Mutating a nanobody against a Rhizobium formyl transferase domain protein

The target was a formyl transferase N-terminal domain-containing protein from Rhizobium sp. Root149, and the sequence used may represent one domain of it.

Target sequence: MPDHIREQARYCIGYHPSLLPLHPGKIAVAEAIAAGDRVTGGTVYHLTDAMDGGPIAFQDWCFIGKGETPADLWRRALGPMGLELLLKTVDHLAAYGFIPAEEQERV

Starting nanobody: QVQLVESGGGLVQAGGSLRLSCAASGFISRLFMEWWYRQAPGKEREWVAAINTFTGTKWYADSVKGRFTISRDNAKNTVYLQMNSLKPEDTAVYYCNVIVILRGRRTQDYWGQGTQVTVSA

The two are predicted to dock like this:
Amino acid sequence: MPDHIREQARYCIGYHPSLLPLHPGKIAVAEAIAAGDRVTGGTVYHLTDAMDGGPIAFQDWCFIGKGETPADLWRRALGPMGLELLLKTVDHLAAYGFIPAEEQERV
Amino acid sequence: QVQLVESGGGLVQAGGSLRLSCAASGFISRLFMEWWYRQAPGKEREWVAAINTFTGTKWYADSVKGRFTISRDNAKNTVYLQMNSLKPEDTAVYYCNVIVILRGRRTQDYWGQGTQVTVSA
């Protein structure tokens, strides 16, 4: 195996429990509920100097339950979603050698 | 303001096909996700399909998987719902819905007027 082929991009990825670019920041789950949003979701994205602003790798969505608390929403949907999306990211990297990146629209 | 106009509904026999369109116009600062919903008489509105406008990722309700296909034409700012193998239980008013990101990271939902799909036995 040629040594120059072993060089691979290093990825720094994170999971944010919102439909980025919506609700960036540390209170994303509570913020979506307080805003009265009908849907929310989770985003795996590339970490950059911009908080929660890096390119999107994978994203999924879910309904916010009536009267649901942030803790219940996390436990029911956003936590498990994050795990599934991160596994999808690792599998994609293993299968294709890269992680998708779609720039977020600035707001 | 964003305006959504659905078209393509109609009367079709079971097993037939229809293609719905939802054209978005007006001030569109950022379309983010687009949904098709439907509402049958006396029932709550239910989602049918969704698409992420950036990645092209698509989702379907279990009741329509394999029969319906959502797609988007970015140049026309239009989302489509191709409905094949239609069943009488698909009879409903179909709505498109978008979430637009406004200034200050606020959001606004926009809904189309709906288009009637009727599937006869």

The site lay mainly on loops and strands. There the target offered a nonpolar loop from Leu19 to Leu22, the aromatic rings of Trp61 and Phe63, and polar side chains including Arg38, Gln59, Asp60 and Glu105. Residues are numbered sequentially along each chain, without an antibody numbering scheme.

All structures and outcomes here were predicted rather than measured, and real binding may differ. Each round mutated the parent, meaning the best nanobody up to that point.

Round 1 changed Leu31 to Phe, Phe54 to Gly and Leu102 to Arg, and the modelled interface improved. Phe54 in CDR2 had rested against the target's Glu105. Now Phe31 in CDR1 grazed that residue, Gly54 grazed the target's Glu102, and position 102 of the nanobody still had no steady partner. These faint contacts did not explain the gain, but all three mutations entered the parent.

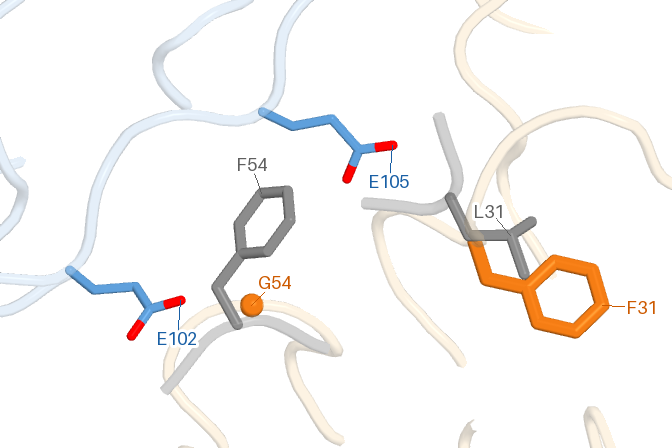
Phe54 to Gly and Leu31 to Phe, with old side chains in gray, new ones in orange and the target's Glu102 and Glu105 in blue. These views use one predicted model apiece and draw its polar contacts as dashes; a bond that most other predictions lack is treated as absent in the text.

In round 2, Met33 to Phe was predicted to impair binding and was not kept. The methionine, in CDR1, had touched the target's Trp61, while the ring also reached the target's Leu19 and Gln59. The wider contact gave no clear reason for the loss.

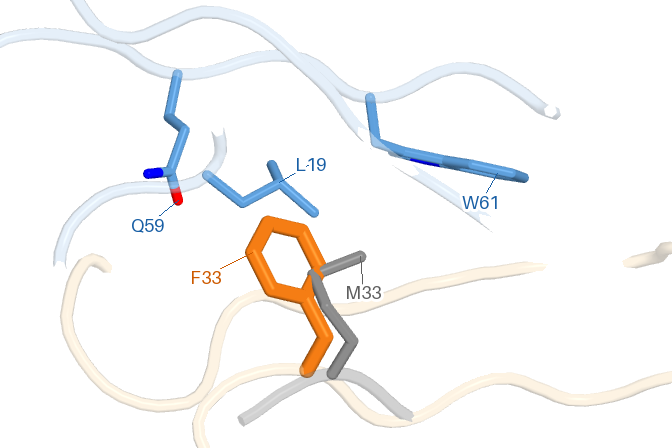
Met33 to Phe beside the target's Leu19, Gln59 and Trp61.

Round 3 combined Phe32 to Pro, Thr57 to Ile and Arg105 to Thr, and came out far behind the parent in the prediction. Phe32 had covered the target's Leu19 and Leu22, whereas proline met only the target's Pro21. Ile57 made glancing contacts, and residue 105 moved from the target's Val107 to its Glu31. Uncovering the leucines was a plausible cause, though not an isolated one.

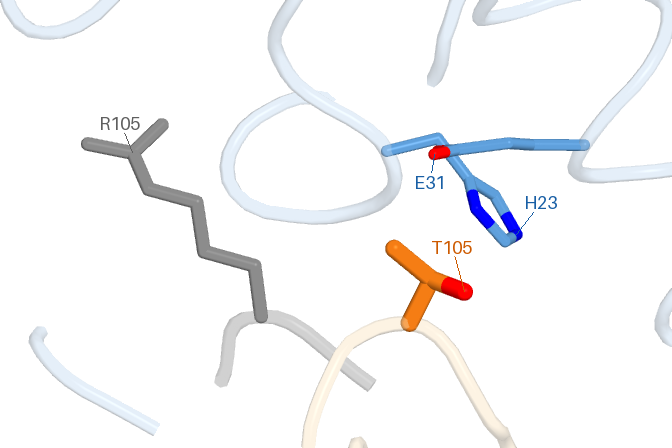
Arg105 to Thr near the target's His23 and Glu31, with the parent laid onto the new pose.

With Trp35 to Asp, Asn97 to Trp and Arg105 to Leu in round 4, computed binding went down sharply. The variant could not be placed reliably on the target. In the parent, Trp35 lay against the target's Val39 and Trp61, and Asn97 hydrogen-bonded to its Arg38. Either a charge on that nonpolar surface or a bulky ring beside the arginine could have been responsible.

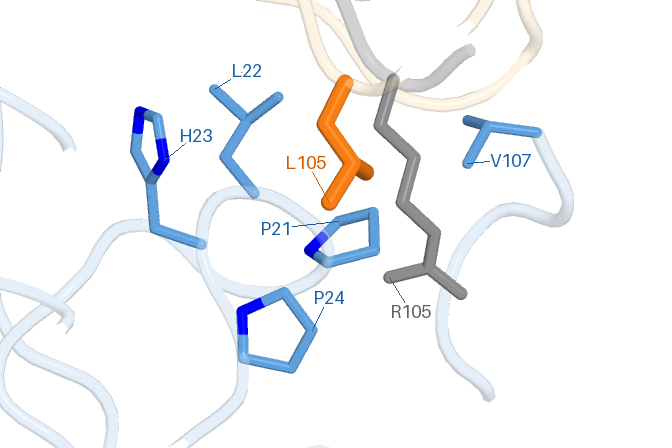
Arg105 to Leu, laid onto the parent's pose, near the target's Pro21, Leu22, His23, Pro24 and Val107.

Thr107 to Val, in round 5, was predicted to be neutral, and threonine stayed. These similarly shaped side chains both leaned on the target's Leu22, suggesting that the hydroxyl mattered little.

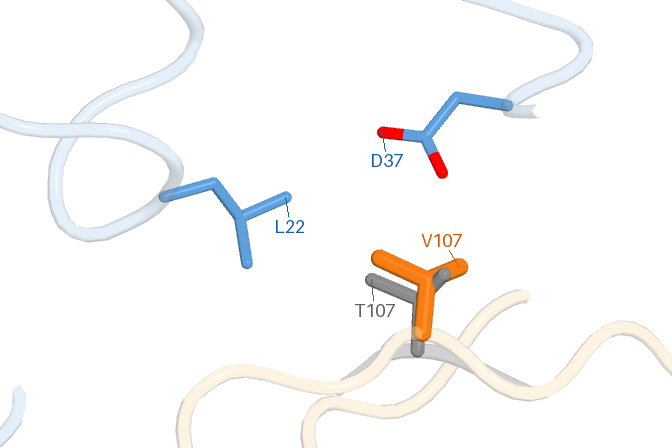
Thr107 to Val with the target's Leu22 and Asp37.

Round 6 changed Phe31 to Tyr, Ala50 to Gly and Gly54 to Ala, and the modelled interface deteriorated greatly. No dependable binding orientation emerged. Glycine removed the methyl group that Ala50 had set against the target's Trp61, but the mutations at the two lightly contacting positions may also have contributed.

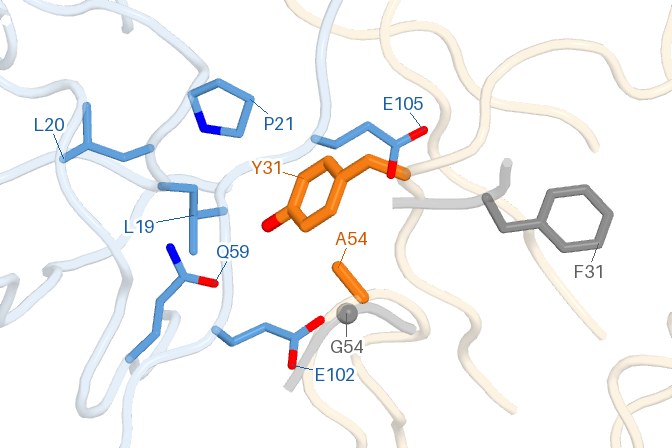
Phe31 to Tyr and Gly54 to Ala, laid onto the parent's pose, near the target's Leu19 to Pro21, Gln59, Glu102 and Glu105.

In round 7, Arg30 to Gly, Gly54 to Thr and Trp59 to Leu were together predicted to be strongly deleterious. The nanobody's placement became uncertain. Arg30 and Gly54 had only brushed the target, so the likeliest cause was the loss of Trp59, which had hydrogen-bonded to the target's Asp60 and lain against its Trp61.

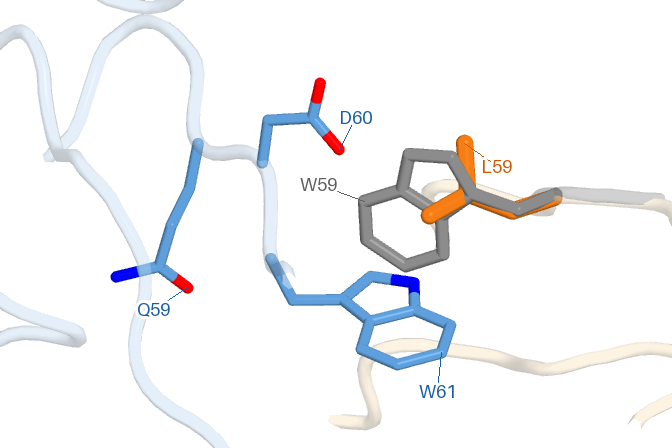
Trp59 to Leu, laid onto the parent's pose, beside the target's Gln59, Asp60 and Trp61.

Round 8 changed Asn97 to Asp, and computed binding went down. The hydrogen bond to the target's Arg38 became a salt bridge. A charged group is costly to withdraw from water, which may have outweighed the attraction, and asparagine was retained.

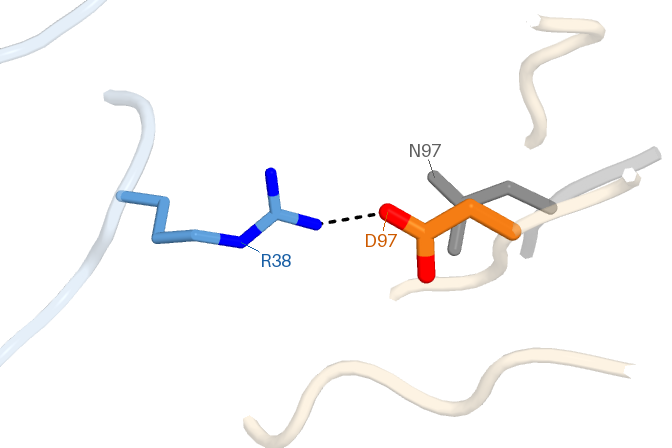
Asn97 to Asp beside the target's Arg38.

Thr55 to Gln, Ile99 to Lys and Ile101 to Gln made up round 9, which came out far behind in the prediction. No convincing complex formed in the model. Ile101 had contacted the target's Pro21 and Val107, and Ile99 had skimmed its Arg38 and Val39. Polar replacements may have spoiled the nonpolar packing, and the lysine may have been repelled by that arginine.

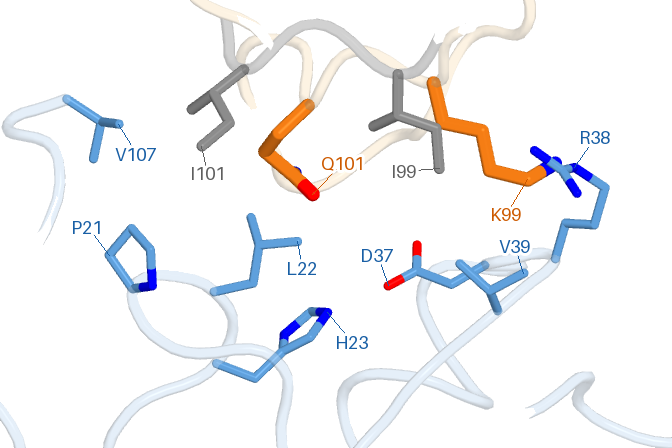
Ile101 to Gln and Ile99 to Lys, laid onto the parent's pose, with target residues including Pro21, Arg38, Val39 and Val107.

Round 10 changed Trp59 to Leu alone, which was predicted to impair binding severely. Again the nanobody had no reliable placement, so this mutation was enough to produce a loss like that of round 7. Leucine lacks both the indole NH and the broad ring, which probably suited the target's Asp60 and Trp61 respectively.

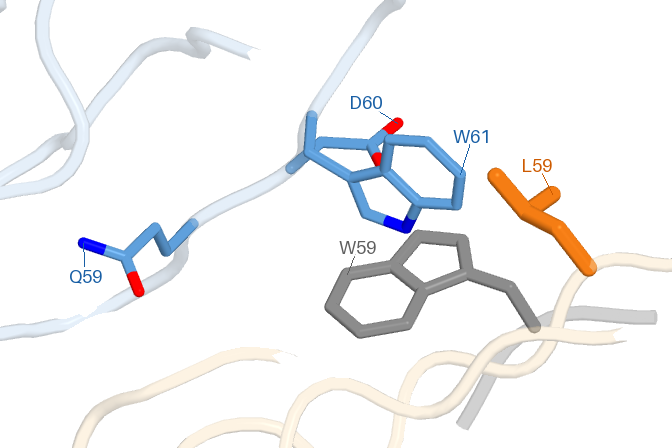
Trp59 to Leu with the target's Gln59, Asp60 and Trp61.

After Gly54 to His, Asn97 to Leu and Asp109 to Leu in round 11, the modelled interface deteriorated badly. The orientation was left unresolved. Asn97 and Asp109 had both made polar contacts with the target's Arg38 that leucine cannot supply, although the added bulk at position 54 could also have mattered.

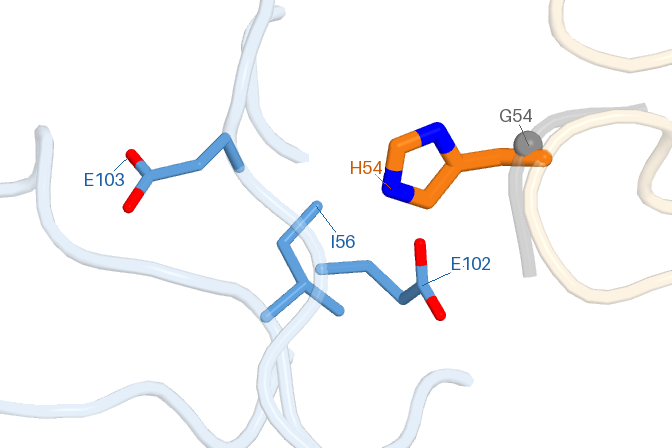
Gly54 to His near the target's Ile56, Glu102 and Glu103.

Round 12 changed Asn52 to Arg, and computed binding went up greatly. The asparagine, in CDR2, had hydrogen-bonded to the target's Gln59. Arginine kept that bond, added a hydrogen bond to the target backbone at Leu20 and formed a salt bridge with the target's Glu105. Its reach and positive charge apparently tied separate parts of the site together, outweighing the lost contact between Ile101 and the target's Pro21. This variant became the parent.

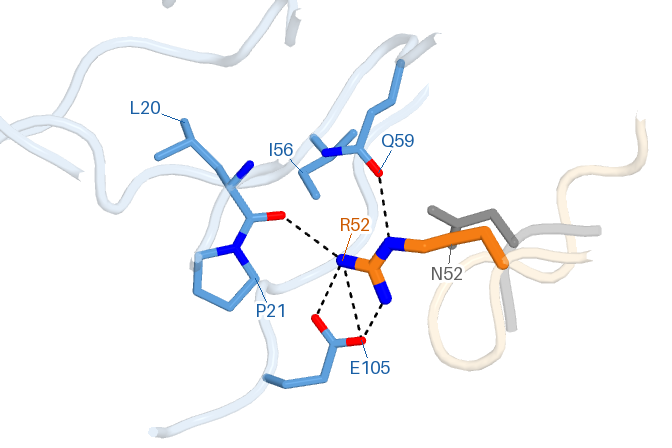
Asn52 to Arg among the target's Leu20, Pro21, Ile56, Gln59 and Glu105.

In round 13, the combination of Met33 to Phe, Val100 to Pro and Ile101 to Leu was predicted to be beneficial and was carried forward. Phe33 spanned the target's Leu19 and Trp61, Pro100 brushed its Leu22, and Leu101 left the target's Val107 for its Pro21 and Glu105. Further along CDR3, Arg105 and Arg106 gained hydrogen bonds to the target backbone at Ala34 and Ala35. Since Phe33 alone had been unfavorable in round 2, either its effect depended on its surroundings or the other mutations made up for it.

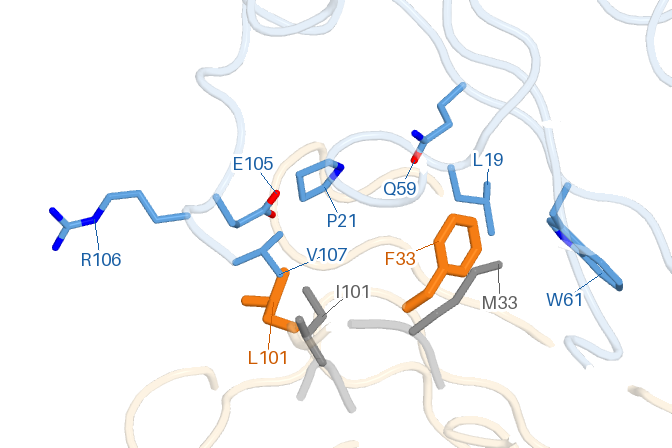
Ile101 to Leu and Met33 to Phe with target residues including Leu19, Pro21, Trp61, Glu105 and Val107.

Round 14 introduced Thr55 to Ser, Leu101 to Val and Arg105 to Tyr, and came out far behind the new parent in the prediction. The smaller Ser55 and Val101 scarcely reached the target's Glu102 and Pro21. Tyr105 met the target's His23, and the bonds to the target backbone at Leu20, Ala34 and Ala35 disappeared. The damage seemed to be spread across the interface.

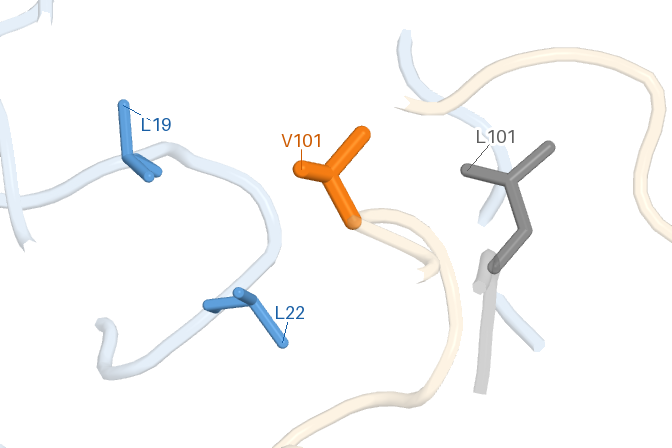
Leu101 to Val near the target's Leu19 and Leu22, with the parent laid onto the new pose.

Phe32 to Tyr, Arg52 to Lys and Gln108 to Asn, in round 15, sent computed binding steeply down. Tyr32 gained hydrogen bonds to the target's Leu20 backbone and Gln59. Lys52, however, lost the bond to that backbone and paired with the target's Glu102 instead of its Glu105. The shorter Asn108 gave up the glutamine's contacts with the target's Asp37, Arg38 and Val39. Even conservative substitutions may therefore have disturbed a precise fit.

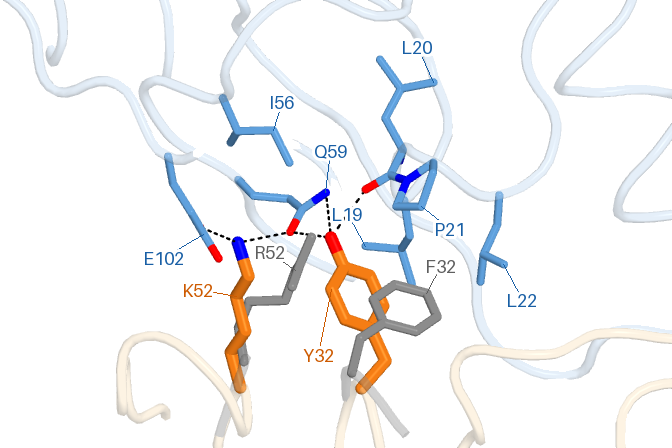
Phe32 to Tyr and Arg52 to Lys near the target's Leu19 to Leu22, Ile56, Gln59 and Glu102.

Round 16 changed Arg102 to Ser, Arg105 to Asn and Arg106 to Tyr, and the modelled interface deteriorated. Tyr106 found the target's Leu22, but Asn105 had no steady partner, and the bonds to the target backbone at Ala34 and Ala35 were lost. The new contacts apparently did not compensate.

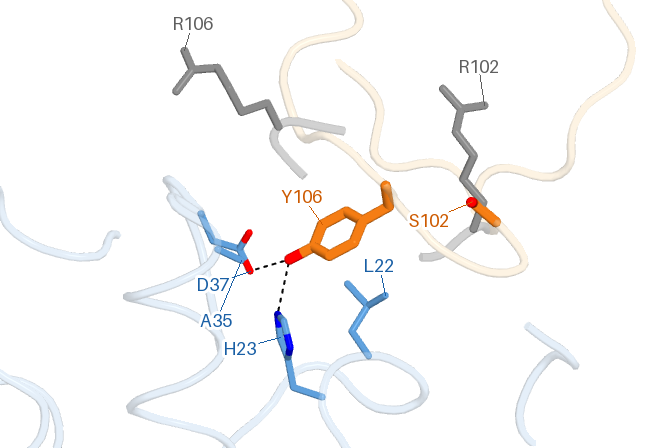
Arg106 to Tyr and Arg102 to Ser near the target's Leu22, His23, Ala35 and Asp37, with the parent laid onto the new pose.

In round 17, Phe33 to Val, Thr55 to Lys and Pro100 to Lys were predicted to be highly deleterious as a set. Val33 fell short of the target's Leu19 and Trp61, Lys100 had no lasting contact, and Arg52 lost its bond to the target's Leu20. These losses probably outweighed a new backbone hydrogen bond from Lys55 to the target's Glu102.

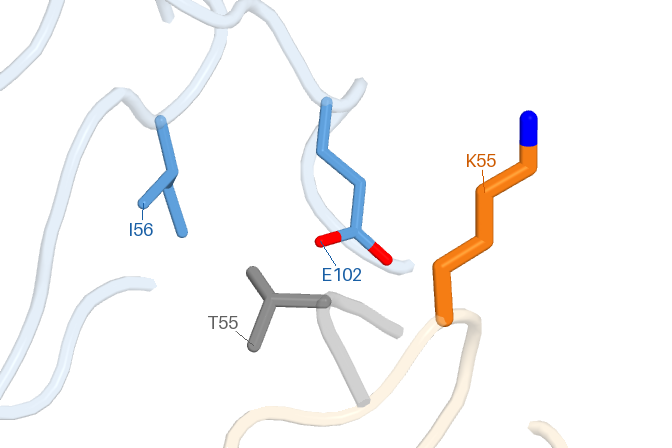
Thr55 to Lys beside the target's Ile56 and Glu102.

Round 18, with Thr55 to Val, Trp59 to Leu and Leu101 to Met, was predicted to impair binding greatly. The nanobody shifted, and Phe32 left the target's Leu19 and Leu22, although Met101 reached the former. Leu59 still touched the target's Trp61 but made no hydrogen bond to its Asp60. Round 10 made that mutation the leading suspect.

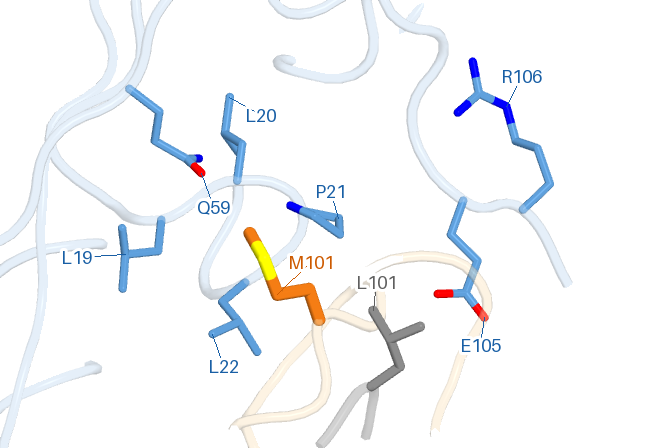
Leu101 to Met with target residues including Leu19 to Leu22, Gln59 and Glu105.

Round 19 changed Gly104 to Gln, and computed binding went down markedly. The glycine had grazed the target's Ala35. Glutamine found no steady partner, and neighboring Arg105 and Arg106 lost their bonds to the target backbone. Glycine permits backbone angles that are unfavorable for other residues, so it may have allowed CDR3 to take the necessary shape.

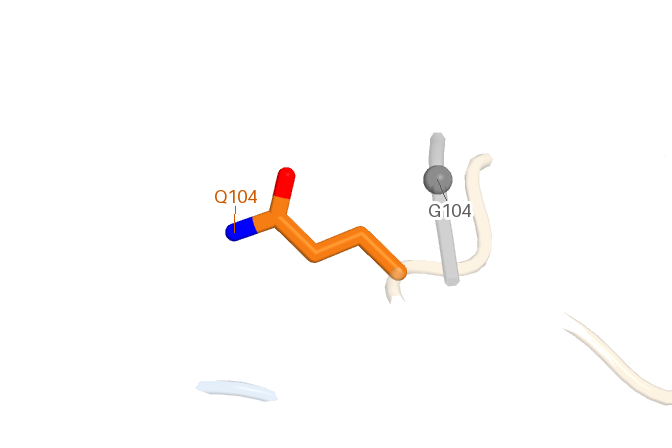
Gly104 to Gln, with no target residue close enough to be drawn.

The best design was that of round 13, which came out far ahead of the start in the prediction and had a confidently modelled interface. It carried Leu31 to Phe, Met33 to Phe, Asn52 to Arg, Phe54 to Gly, Val100 to Pro, Ile101 to Leu and Leu102 to Arg.

Final nanobody: QVQLVESGGGLVQAGGSLRLSCAASGFISRFFFEWWYRQAPGKEREWVAAIRTGTGTKWYADSVKGRFTISRDNAKNTVYLQMNSLKPEDTAVYYCNVIPLRRGRRTQDYWGQGTQVTVSA

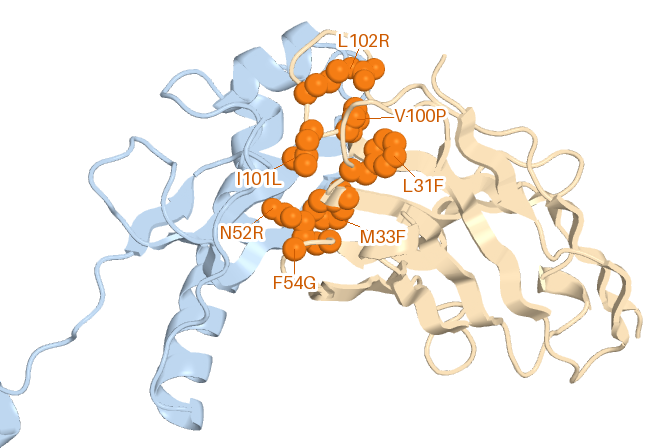
The final complex, with the target in pale blue, the nanobody in pale orange and side chains that differ from the start as orange spheres.

The predictions favored a binder that covered the target's nonpolar patches with aromatic and aliphatic side chains. Phe32, Phe33 and Leu101 lay over the target's loop from Leu19 to Leu22, while Trp35, Tyr37, Trp47, Ala50 and Trp59 gathered around its Trp61 and Phe63. Single mutations gave the clearest preferences: arginine at 52 to link the target's Leu20, Gln59 and Glu105, tryptophan at 59 for its Asp60 and Trp61, neutral asparagine at 97 for its Arg38, and glycine at 104. Combined mutations suggested, less directly, that Arg105, Arg106 and Gln108 should keep their hydrogen bonds to the target backbone.

The predictions disfavored leucine at 59, aspartate at 97 and glutamine at 104, along with combinations that put polar groups on the nonpolar patches or cost CDR3 its bonds to the target's Ala34 and Ala35.